The target was a DUF2190 domain-containing protein.

Target sequence: MKHILLSLAFAASFVASPVHAEGAIIGKVVEVRIDFDGKGLVTFADTIVGTQPACAIAGYNHSMSFDAATAGGKAMYAMALLAKSSDATVYGMGKGTCVTYGVVEDASILFLK

Starting antibody Fv, with the heavy chain (HC) and light chain (LC) each numbered sequentially: VH: QVQLQESGPGLVKPSETLSLTCTVSGFSSTRLDIHWVRQAPGKGLEWLGVILGGGDTSYNTPFTSRLTISVDTSKNQFSLKLSSVTAADTAVYYCAREDIGALDHWGQGTLVTVSS VL: EIVLTQSPDFQSVTPKEKVTITCRASQSVGKRLHWYQQKPDQSPKLLIKHASTLESGIPSRFSGSGSGTDFTLTINSLEAEDAATYYCQQLSKDYLTFGQGTKLEIK

Co-folded model of the target and the binder:
């Protein structure tokens, strides 16, 4: 009789979570834009690093968006203006989404340094 | 009030270089993404390439070996150079400003004829 | 490269009728689809941006819809001046493509 050793191959197949592609930047703000509907952009001197979401287009790989119709977006707008006027360094983190403009990564966090 | 105007020779000989200029006015942004698009007589729109506000370029694949897009920021002028032209390059050439993925302002276009 | 295929290539239409033009993308472009009108001997003019947003100054009889791969341009009550060629366009990352165009003629 042959002993069949049942090798429990423990395939630790983790269910793949959705991958969040997020950009980040440390740099100076060179432009702040606000449109009539409250949508806006903060634009940095340097290119955003990390993996931006697939929705972000290359022409905006140095910008993050905010929606000043929201309280958080309005606070981001104010911080972007302050950073631009004071020539301050900002740490920006992207949200991994393009909700505000569809083609620009939304800002998640702006740190004024 | 963004205005774009193409200029350059209307006639170019085969094998020579087609050279066009786009002059852009009426904007206050430090970023200006300019696309070049052409249209052969009776044909559709053909994208040639883009120069982004930071100076990086992207070209449509068939043109990568012949096309150069550049900018002279001191003159607000964007240049298109297409080398080794043939009759197939006869077209109306447009420059267009991109805003958030759409081409919202176009020049009037300039016809370039490639003929000996 | 994302290919945009328009339908129909050509349509002869009666004034006051509703006209529908479609654009199908070879892969998802989300809402990143734009529509242009080009009249003979003129530059293209932006009509609809981001699938459904009407550009300033464009008559309200024009509308756009869709997302992902299937998009529609609608003219709800065709006017004589709407005789033109219509193009869809997408831009993903740094590469732009146009549809082949749809020519509308008025009967």
């Amino acid at each position: 009789m042959k002993h069949i050793l049942l090798s429990l191959a423990f395939a630790a197949s983790f269910v793949a979570s959705p991958v969040h592609a997020e950009g980040a930047i440390i740099g100076k703000v060179v432009e702040v834009r606000i449109d009539f509907d409250g949508k806006g952009l903060v634009t940095f001197a340097d290119t955003i690093v990390g993996t931006q979401p697939a929705c972000a287009i290359a022409g905006y790989n140095h910008s993050m968006s905010f929606d000043a119709a929201t309280a958080g977006g309005k606070a981001m707008y104010a911080m972007a203006l302050l950073a631009k006027s004071s020539d301050a360094t900002v740490y920006g983190m992207g949200k991994g989404t393009c909700v505000t403009y569809g083609v620009v990564e939304d800002a998640s966090i702006l740190f004024l340094k | 009030q963004v205005q774009l105007q193409e200029s350059g020779p209307g006639l170019v000989k085969p094998s020579e270089t087609l050279s066009l200029t786009c002059t852009v006015s009426g904007f206050s942004s430090t970023r200006l993404d300019i696309h070049w698009v052409r249209q052969a007589p009776g044909k559709g729109l053909e994208w040639l390439g883009v120069i982004l506000g930071g100076g990086d370029t992207s070209y449509n694949t068939p043109f990568t070996s012949r096309l150069t897009i550049s900018v002279d920021t001191s003159k607000n002028q964007f240049s298109l150079k297409l080398s080794s032209v043939t009759a197939a390059d006869t077209a109306v050439y447009y420059c267009a400003r991109e805003d958030i993925g759409a081409l919202d302002h176009w020049g009037q276009g300039t016809l370039v004829t490639v003929s000996s | 490269e994302i290919v945009l295929t328009q339908s129909p290539d050509f349509q002869s239409v009666t004034p006051k009728e509703k006209v529908t033009i479609t654009c199908r993308a070879s892969q998802s472009v989300g809402k990143r689809l734009h529509w242009y009108q080009q009249k003979p001997d003129q530059s293209p003019k932006l009509l609809i941006k981001h699938a459904s947003t009407l550009e300033s100054g464009i008559p309200s009889r024009f509308s756009g819809s869709g997302s992902g791969t299937d998009f529609t341009l609608t003219i709800n009550s065709l006017e004589a001046e709407d005789a033109a060629t219509y193009y869809c366009q997408q831009l993903s990352k740094d590469y732009l493509t146009f549809g082949q165009g749809t020519k509308l003629e008025i009967k």

Binding was never measured; all structures and outcomes here came from computational prediction.

Changing LC Leu91 to Ala, in CDR-L3, seemed unfavorable to predicted binding. The edit cut a branched hydrophobic side chain down to a methyl group, but neither design had a reliable pose, so no lost contact could be named. The start remained the incumbent, the best design so far.

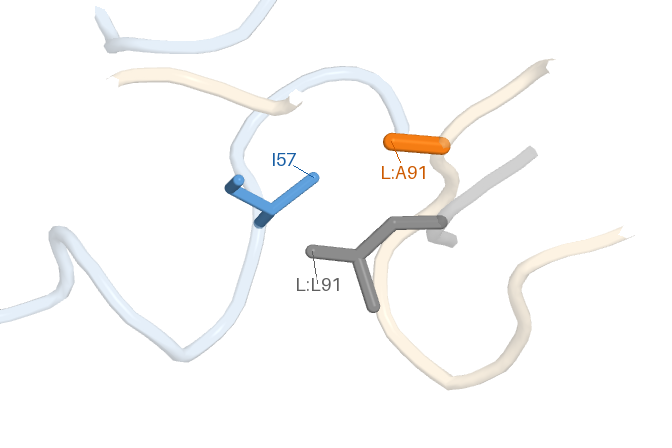
LC Leu91 to Ala beside target Ile57, with the old side chain gray, the new one orange and target residues blue. Here and below, any dashes link polar atoms that lie close in one sampled model; the discussion ignores those that don't recur across predictions.

The variant carrying HC Arg31 to Pro, in CDR-H1, was predicted to associate less readily than the incumbent and was dropped. Proline removed a charge and constrained the backbone, though the docking was too uncertain to show whether either mattered.

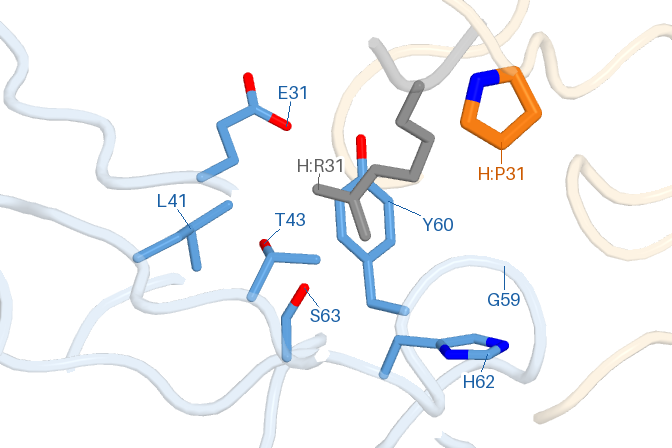
HC Arg31 to Pro, with target residues including Glu31, Thr43 and His62.

As for LC Leu91 to Val with LC Lys93 to Leu, this CDR-L3 pair was computed to bind more loosely and was not kept. One edit shortened a hydrophobic side chain and the other removed a positive charge. No dependable contacts were available to explain the loss.

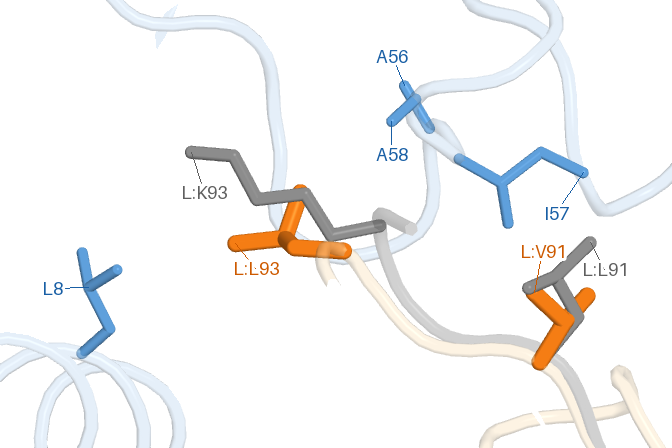
LC Leu91 to Val and LC Lys93 to Leu, with target Leu8, Ala56, Ile57 and Ala58, and the old binder overlaid on the new pose.

Together, HC Leu52 to Thr in CDR-H2 and HC Asp99 to Ser in CDR-H3 probably left binding less tight, according to the prediction. Small hydroxyl side chains replaced a hydrophobe and an acid. The pose stayed unresolved, neither edit could be blamed alone, and both were discarded.

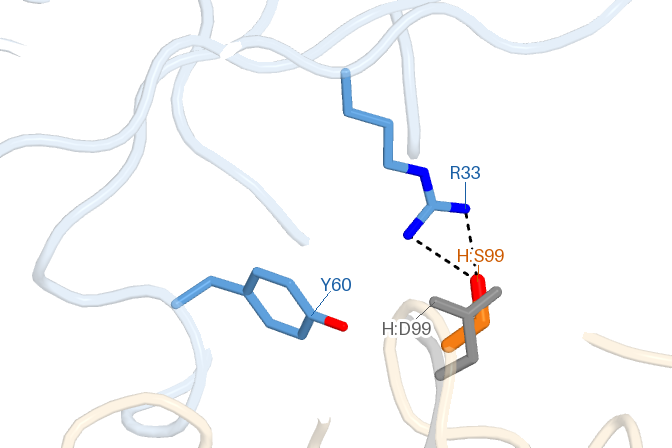
HC Asp99 to Ser, with target Arg33 and Tyr60.

In terms of predicted binding, HC Leu52 to Asp was a step backward, and the incumbent stood. Both polar replacements here had now appeared in weaker variants, which suggested a preference for a hydrophobe, although no trustworthy pose backed that inference.

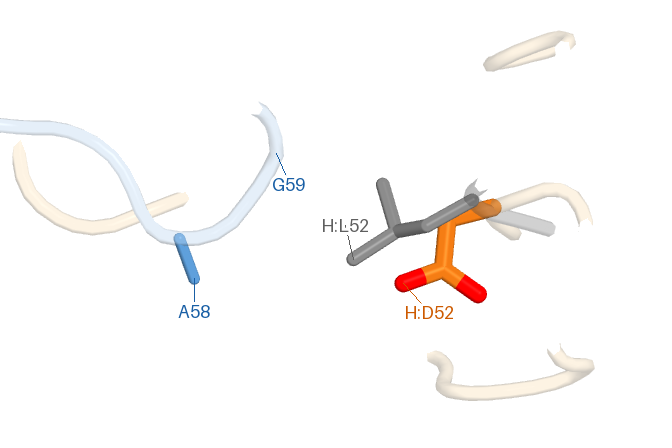
HC Leu52 to Asp, with target Ala58 and Gly59.

Placed in the incumbent, LC Arg32 to Lys in CDR-L1 seemed inconsequential for modelled binding and was not adopted. Both side chains are long and positively charged, which may explain the tie. The antibody's placement remained uncertain.

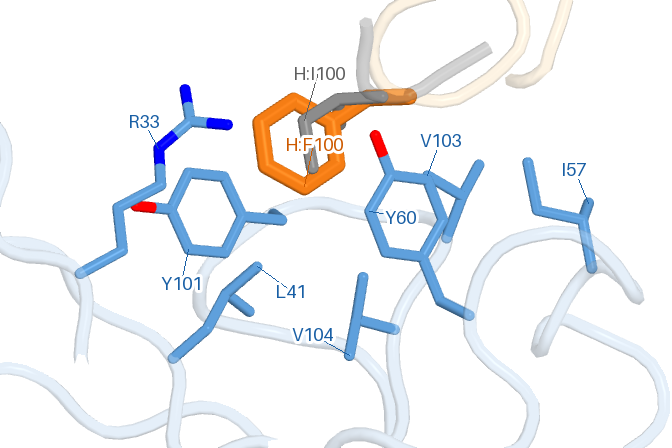
HC Ile100 to Phe, an edit from a separate variant, with target residues including Tyr60 and Tyr101.

Just before that lysine variant, one combining HC Ile100 to Phe in CDR-H3 with LC Leu91 to Met was predicted to associate less readily than the incumbent and was dropped. Both edits kept hydrophobic character while changing shape, so fit may have mattered, but there was no settled pose to inspect.

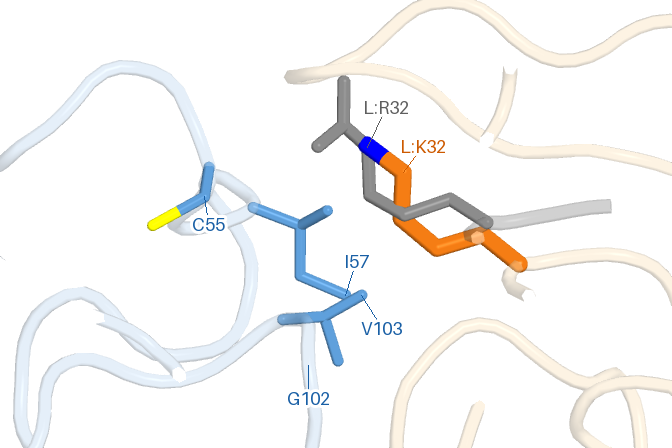
LC Arg32 to Lys, with target Cys55, Ile57, Gly102 and Val103.

With HC Gly101 to Phe, in CDR-H3, the antibody was computed to bind more loosely, so glycine stayed. A large ring needs room and limits the conformations open to a former glycine. Without a credible pose, either cause was speculative.

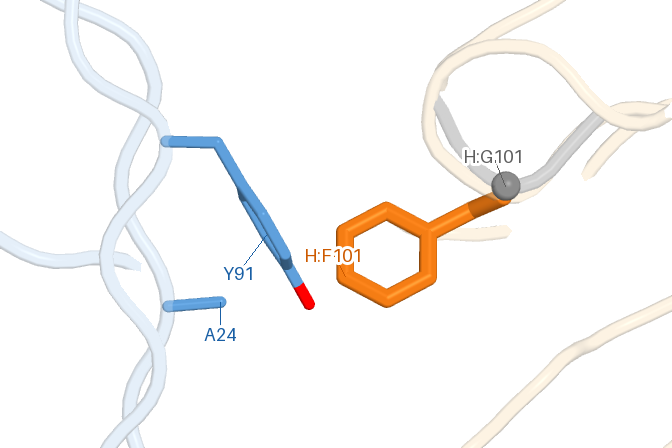
HC Gly101 to Phe, with target Ala24 and Tyr91, and the old binder overlaid on the new pose.

LC Arg32 to Phe probably left predicted binding less tight and was rejected. An aromatic ring apparently suited this position less well than flexible arginine or lysine, but no reliable contacts showed why.

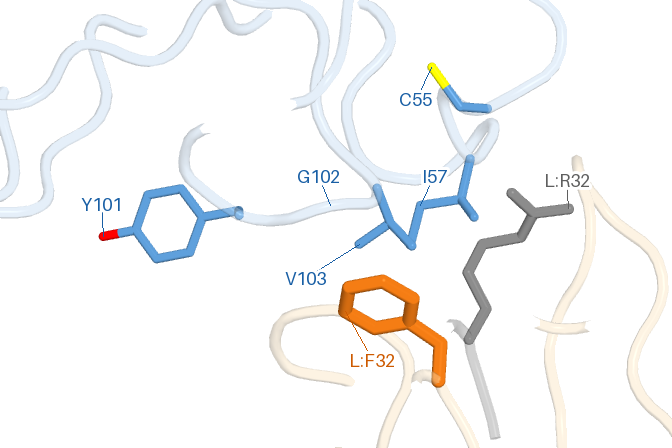
LC Arg32 to Phe, with target residues including Ile57, Tyr101 and Val103.

For modelled binding, LC Lys93 to Ile was a step back from the incumbent and was set aside. It echoed the earlier pair containing leucine here, this time isolating the swap of lysine for an aliphatic residue. The binding mode was still undefined.

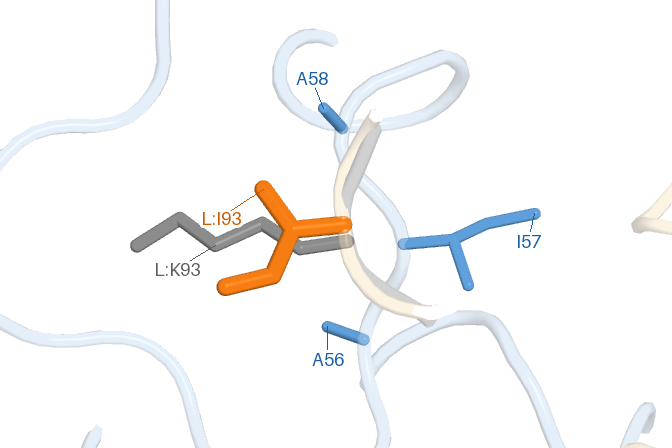
LC Lys93 to Ile, with target Ala56, Ile57 and Ala58.

HC Arg31 to Phe appeared highly favorable to predicted binding, and this variant became the incumbent. The arginine design had no reliable placement, whereas the new ring rested against target Thr43, on a strand, and target His62, in a loop. A flat, uncharged ring can cover a threonine methyl group and lie against a histidine. That packing plausibly supplied an anchor that neither arginine nor proline could.

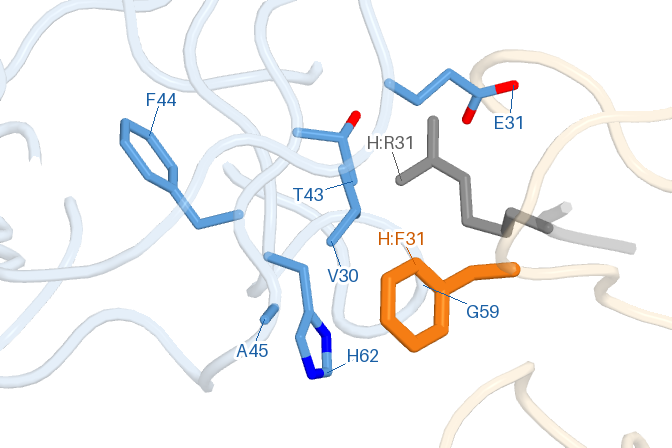
HC Arg31 to Phe, with target residues including Glu31, Thr43 and His62.

The LC Arg32 to Asn variant was predicted to associate more readily than the incumbent and replaced it. Both side chains packed against target Val103, so that contact did not explain the gain. Elsewhere, HC Thr30 acquired a hydrogen bond to target Glu31. The shorter, neutral amide may have let the whole antibody seat better.

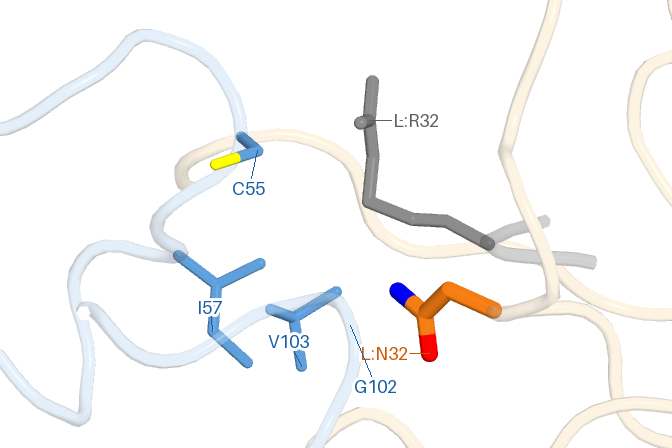
LC Arg32 to Asn, with target Cys55, Ile57, Gly102 and Val103.

As for HC Ile100 to Trp with LC Lys93 to Trp, the pair was computed to bind far more loosely and was discarded. In the incumbent, HC Ile100 lay against target Tyr60 and Tyr101, and its backbone hydrogen-bonded to that Tyr60. LC Lys93 packed against target Ala54, hydrogen-bonded to the backbone of target Pro53, and shared a backbone-to-backbone hydrogen bond with target Ala58. With the tryptophans, the complex no longer had a dependable pose. Their bulk may have crowded either site or both.

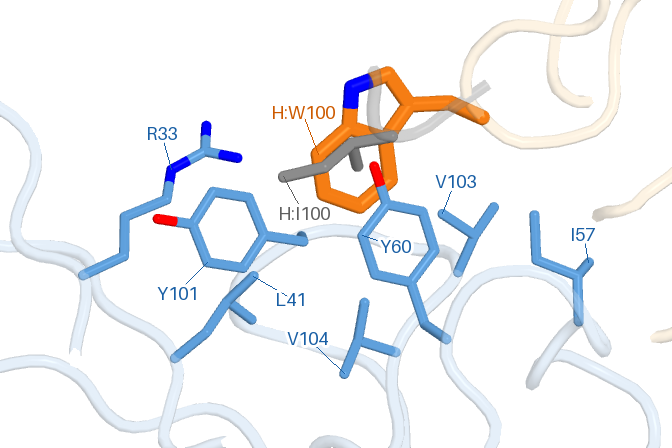
HC Ile100 to Trp, with target residues including Arg33, Tyr60 and Tyr101.

HC Phe31 to Ser with LC Asn32 to Tyr probably left predicted binding much weaker, and the incumbent stood. Packing against target Thr43, His62 and Val103 gave way to an uncertain placement. Serine removed the ring that had helped in CDR-H1, while tyrosine put a ring where phenylalanine had fared poorly in CDR-L1. Either edit could have contributed.

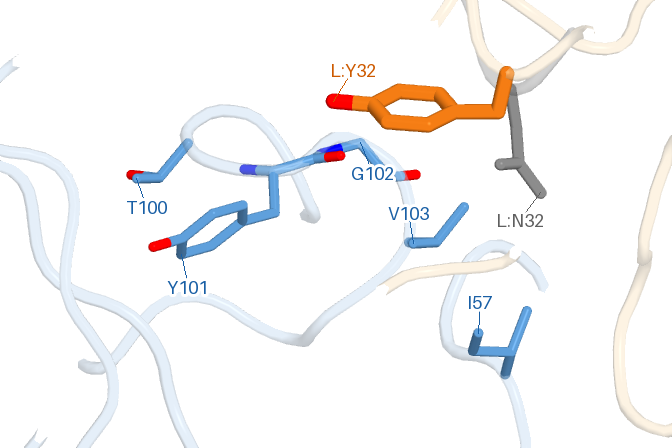
LC Asn32 to Tyr, with target residues including Ile57, Gly102 and Val103.

In terms of computed binding, HC Asp33 to Ser in CDR-H1 with HC Asp56 to Val in CDR-H2 was an improvement, and both edits entered the incumbent. HC Asp33 had grazed target Gly59 and Tyr60, and serine only brushed the glycine. HC position 56 made no consistent contact before or after. HC Leu52 also lost its packing against target Gly59, and HC Asp99 its hydrogen bond to target Tyr60. The contacts therefore did not explain the gain. Removing two acids with no charged partner on the target might have lowered the cost of shedding water.

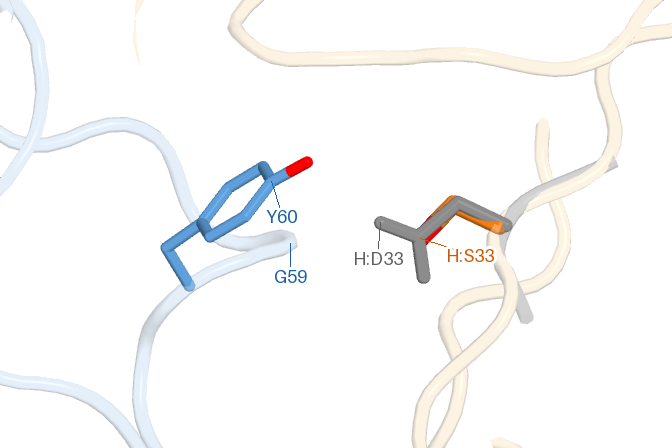
HC Asp33 to Ser, with target Gly59 and Tyr60.

LC Lys93 to Arg seemed to make no real difference to predicted binding, so lysine stayed. Arginine kept the packing against target Ala54 and the backbone pairing with target Ala58, but lost the hydrogen bond to the backbone of target Pro53. That bond was apparently dispensable when a long, basic side chain remained.

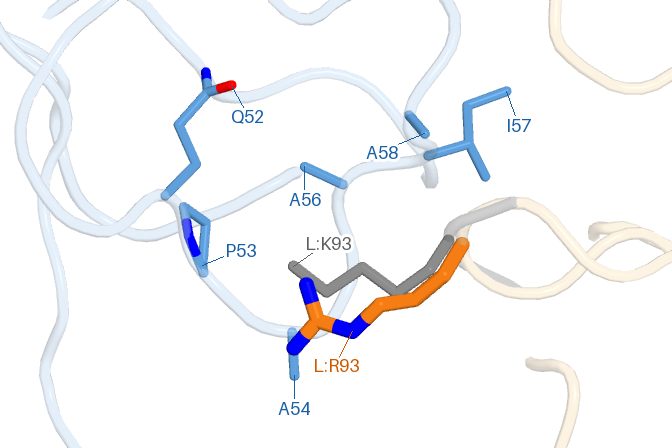
LC Lys93 to Arg, with target residues including Pro53, Ala54 and Ala58.

The variant with HC Glu98 to Tyr, in CDR-H3, was expected to associate less readily than the incumbent and was dropped. Glutamate had only skimmed target Ile57 and Tyr60. Tyrosine packed against both and hydrogen-bonded to the backbone of target Gly59, while HC Asp99 regained its bond to target Tyr60. These added contacts did not account for the loss, which may have reflected loop strain or the missing charge.

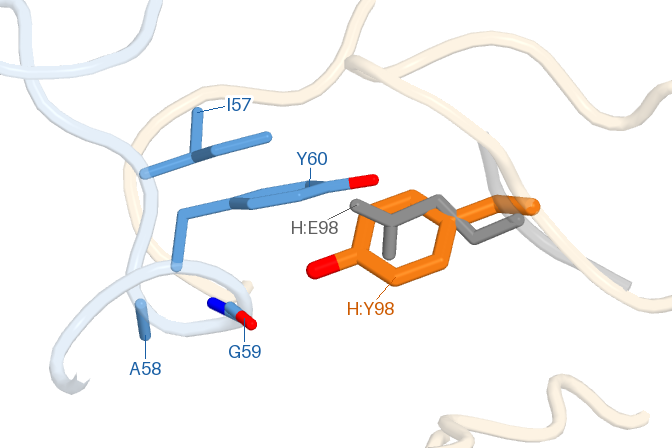
HC Glu98 to Tyr, with target Ile57, Ala58, Gly59 and Tyr60.

With LC Asp94 to Tyr, in CDR-L3, modelled binding was looser, and the incumbent was retained. A glancing contact with target Ala58 became full packing, and HC Leu52 again lay against target Gly59. Here too, replacing an acid with tyrosine added contact without benefit, for reasons the contacts did not reveal.

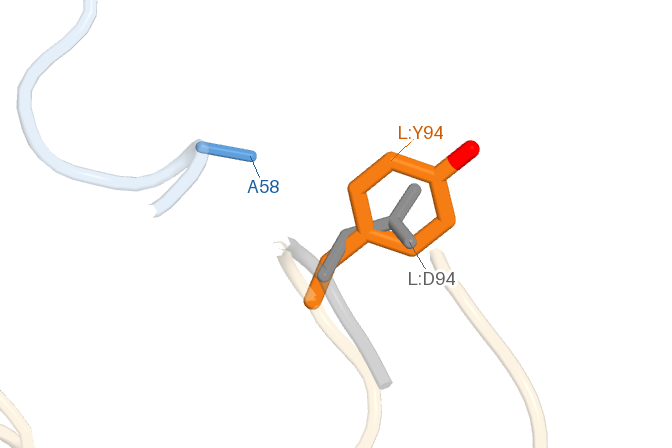
LC Asp94 to Tyr, with target Ala58.

The best design overall carried HC Arg31 to Phe, HC Asp33 to Ser, HC Asp56 to Val and LC Arg32 to Asn. It was predicted to bind far better than the start, with a confidently modelled interface.

Final sequence: VH: QVQLQESGPGLVKPSETLSLTCTVSGFSSTFLSIHWVRQAPGKGLEWLGVILGGGVTSYNTPFTSRLTISVDTSKNQFSLKLSSVTAADTAVYYCAREDIGALDHWGQGTLVTVSS VL: EIVLTQSPDFQSVTPKEKVTITCRASQSVGKNLHWYQQKPDQSPKLLIKHASTLESGIPSRFSGSGSGTDFTLTINSLEAEDAATYYCQQLSKDYLTFGQGTKLEIK

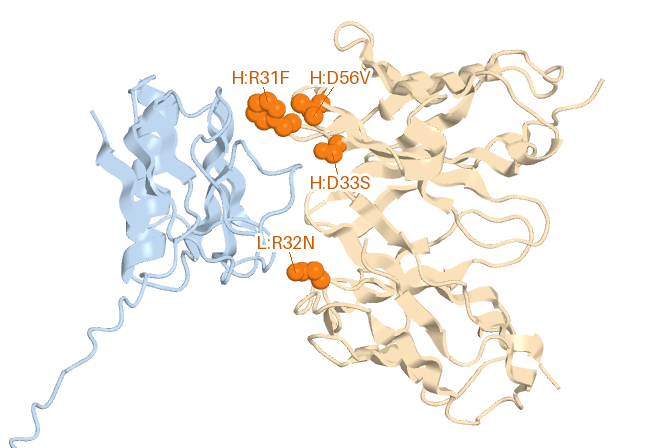
The whole final complex, with the target pale blue, the antibody pale orange and side chains that differ from the start as orange spheres.

On the heavy chain, the predictions favored phenylalanine at position 31, against target Thr43 and His62, and isoleucine at position 100, against target Tyr60 and Tyr101. Around these, hydrophobic HC Leu52 met target Ala58, acidic HC Asp99 formed a salt bridge with target Arg33, and the backbone of HC Thr30 hydrogen-bonded to target Glu31.

On the light chain, they favored compact, polar Asn32, which in the final complex packed against target Val103 and hydrogen-bonded to the backbone of target Gly102. They also favored LC Leu91 against target Ile57, and lysine or arginine at LC position 93, along the target loop from Pro53 to Ala58.

The predictions disfavored the aromatic residues tried at HC positions 98 and 101 and LC positions 32 and 94, along with proline at HC 31, aspartate at HC 52, alanine at LC 91 and isoleucine at LC 93. Rings at HC 100 fared poorly, and replacing the acids at HC 33 and 56 fared well, but both findings came only from paired edits. Extra contact alone did not mean tighter predicted binding.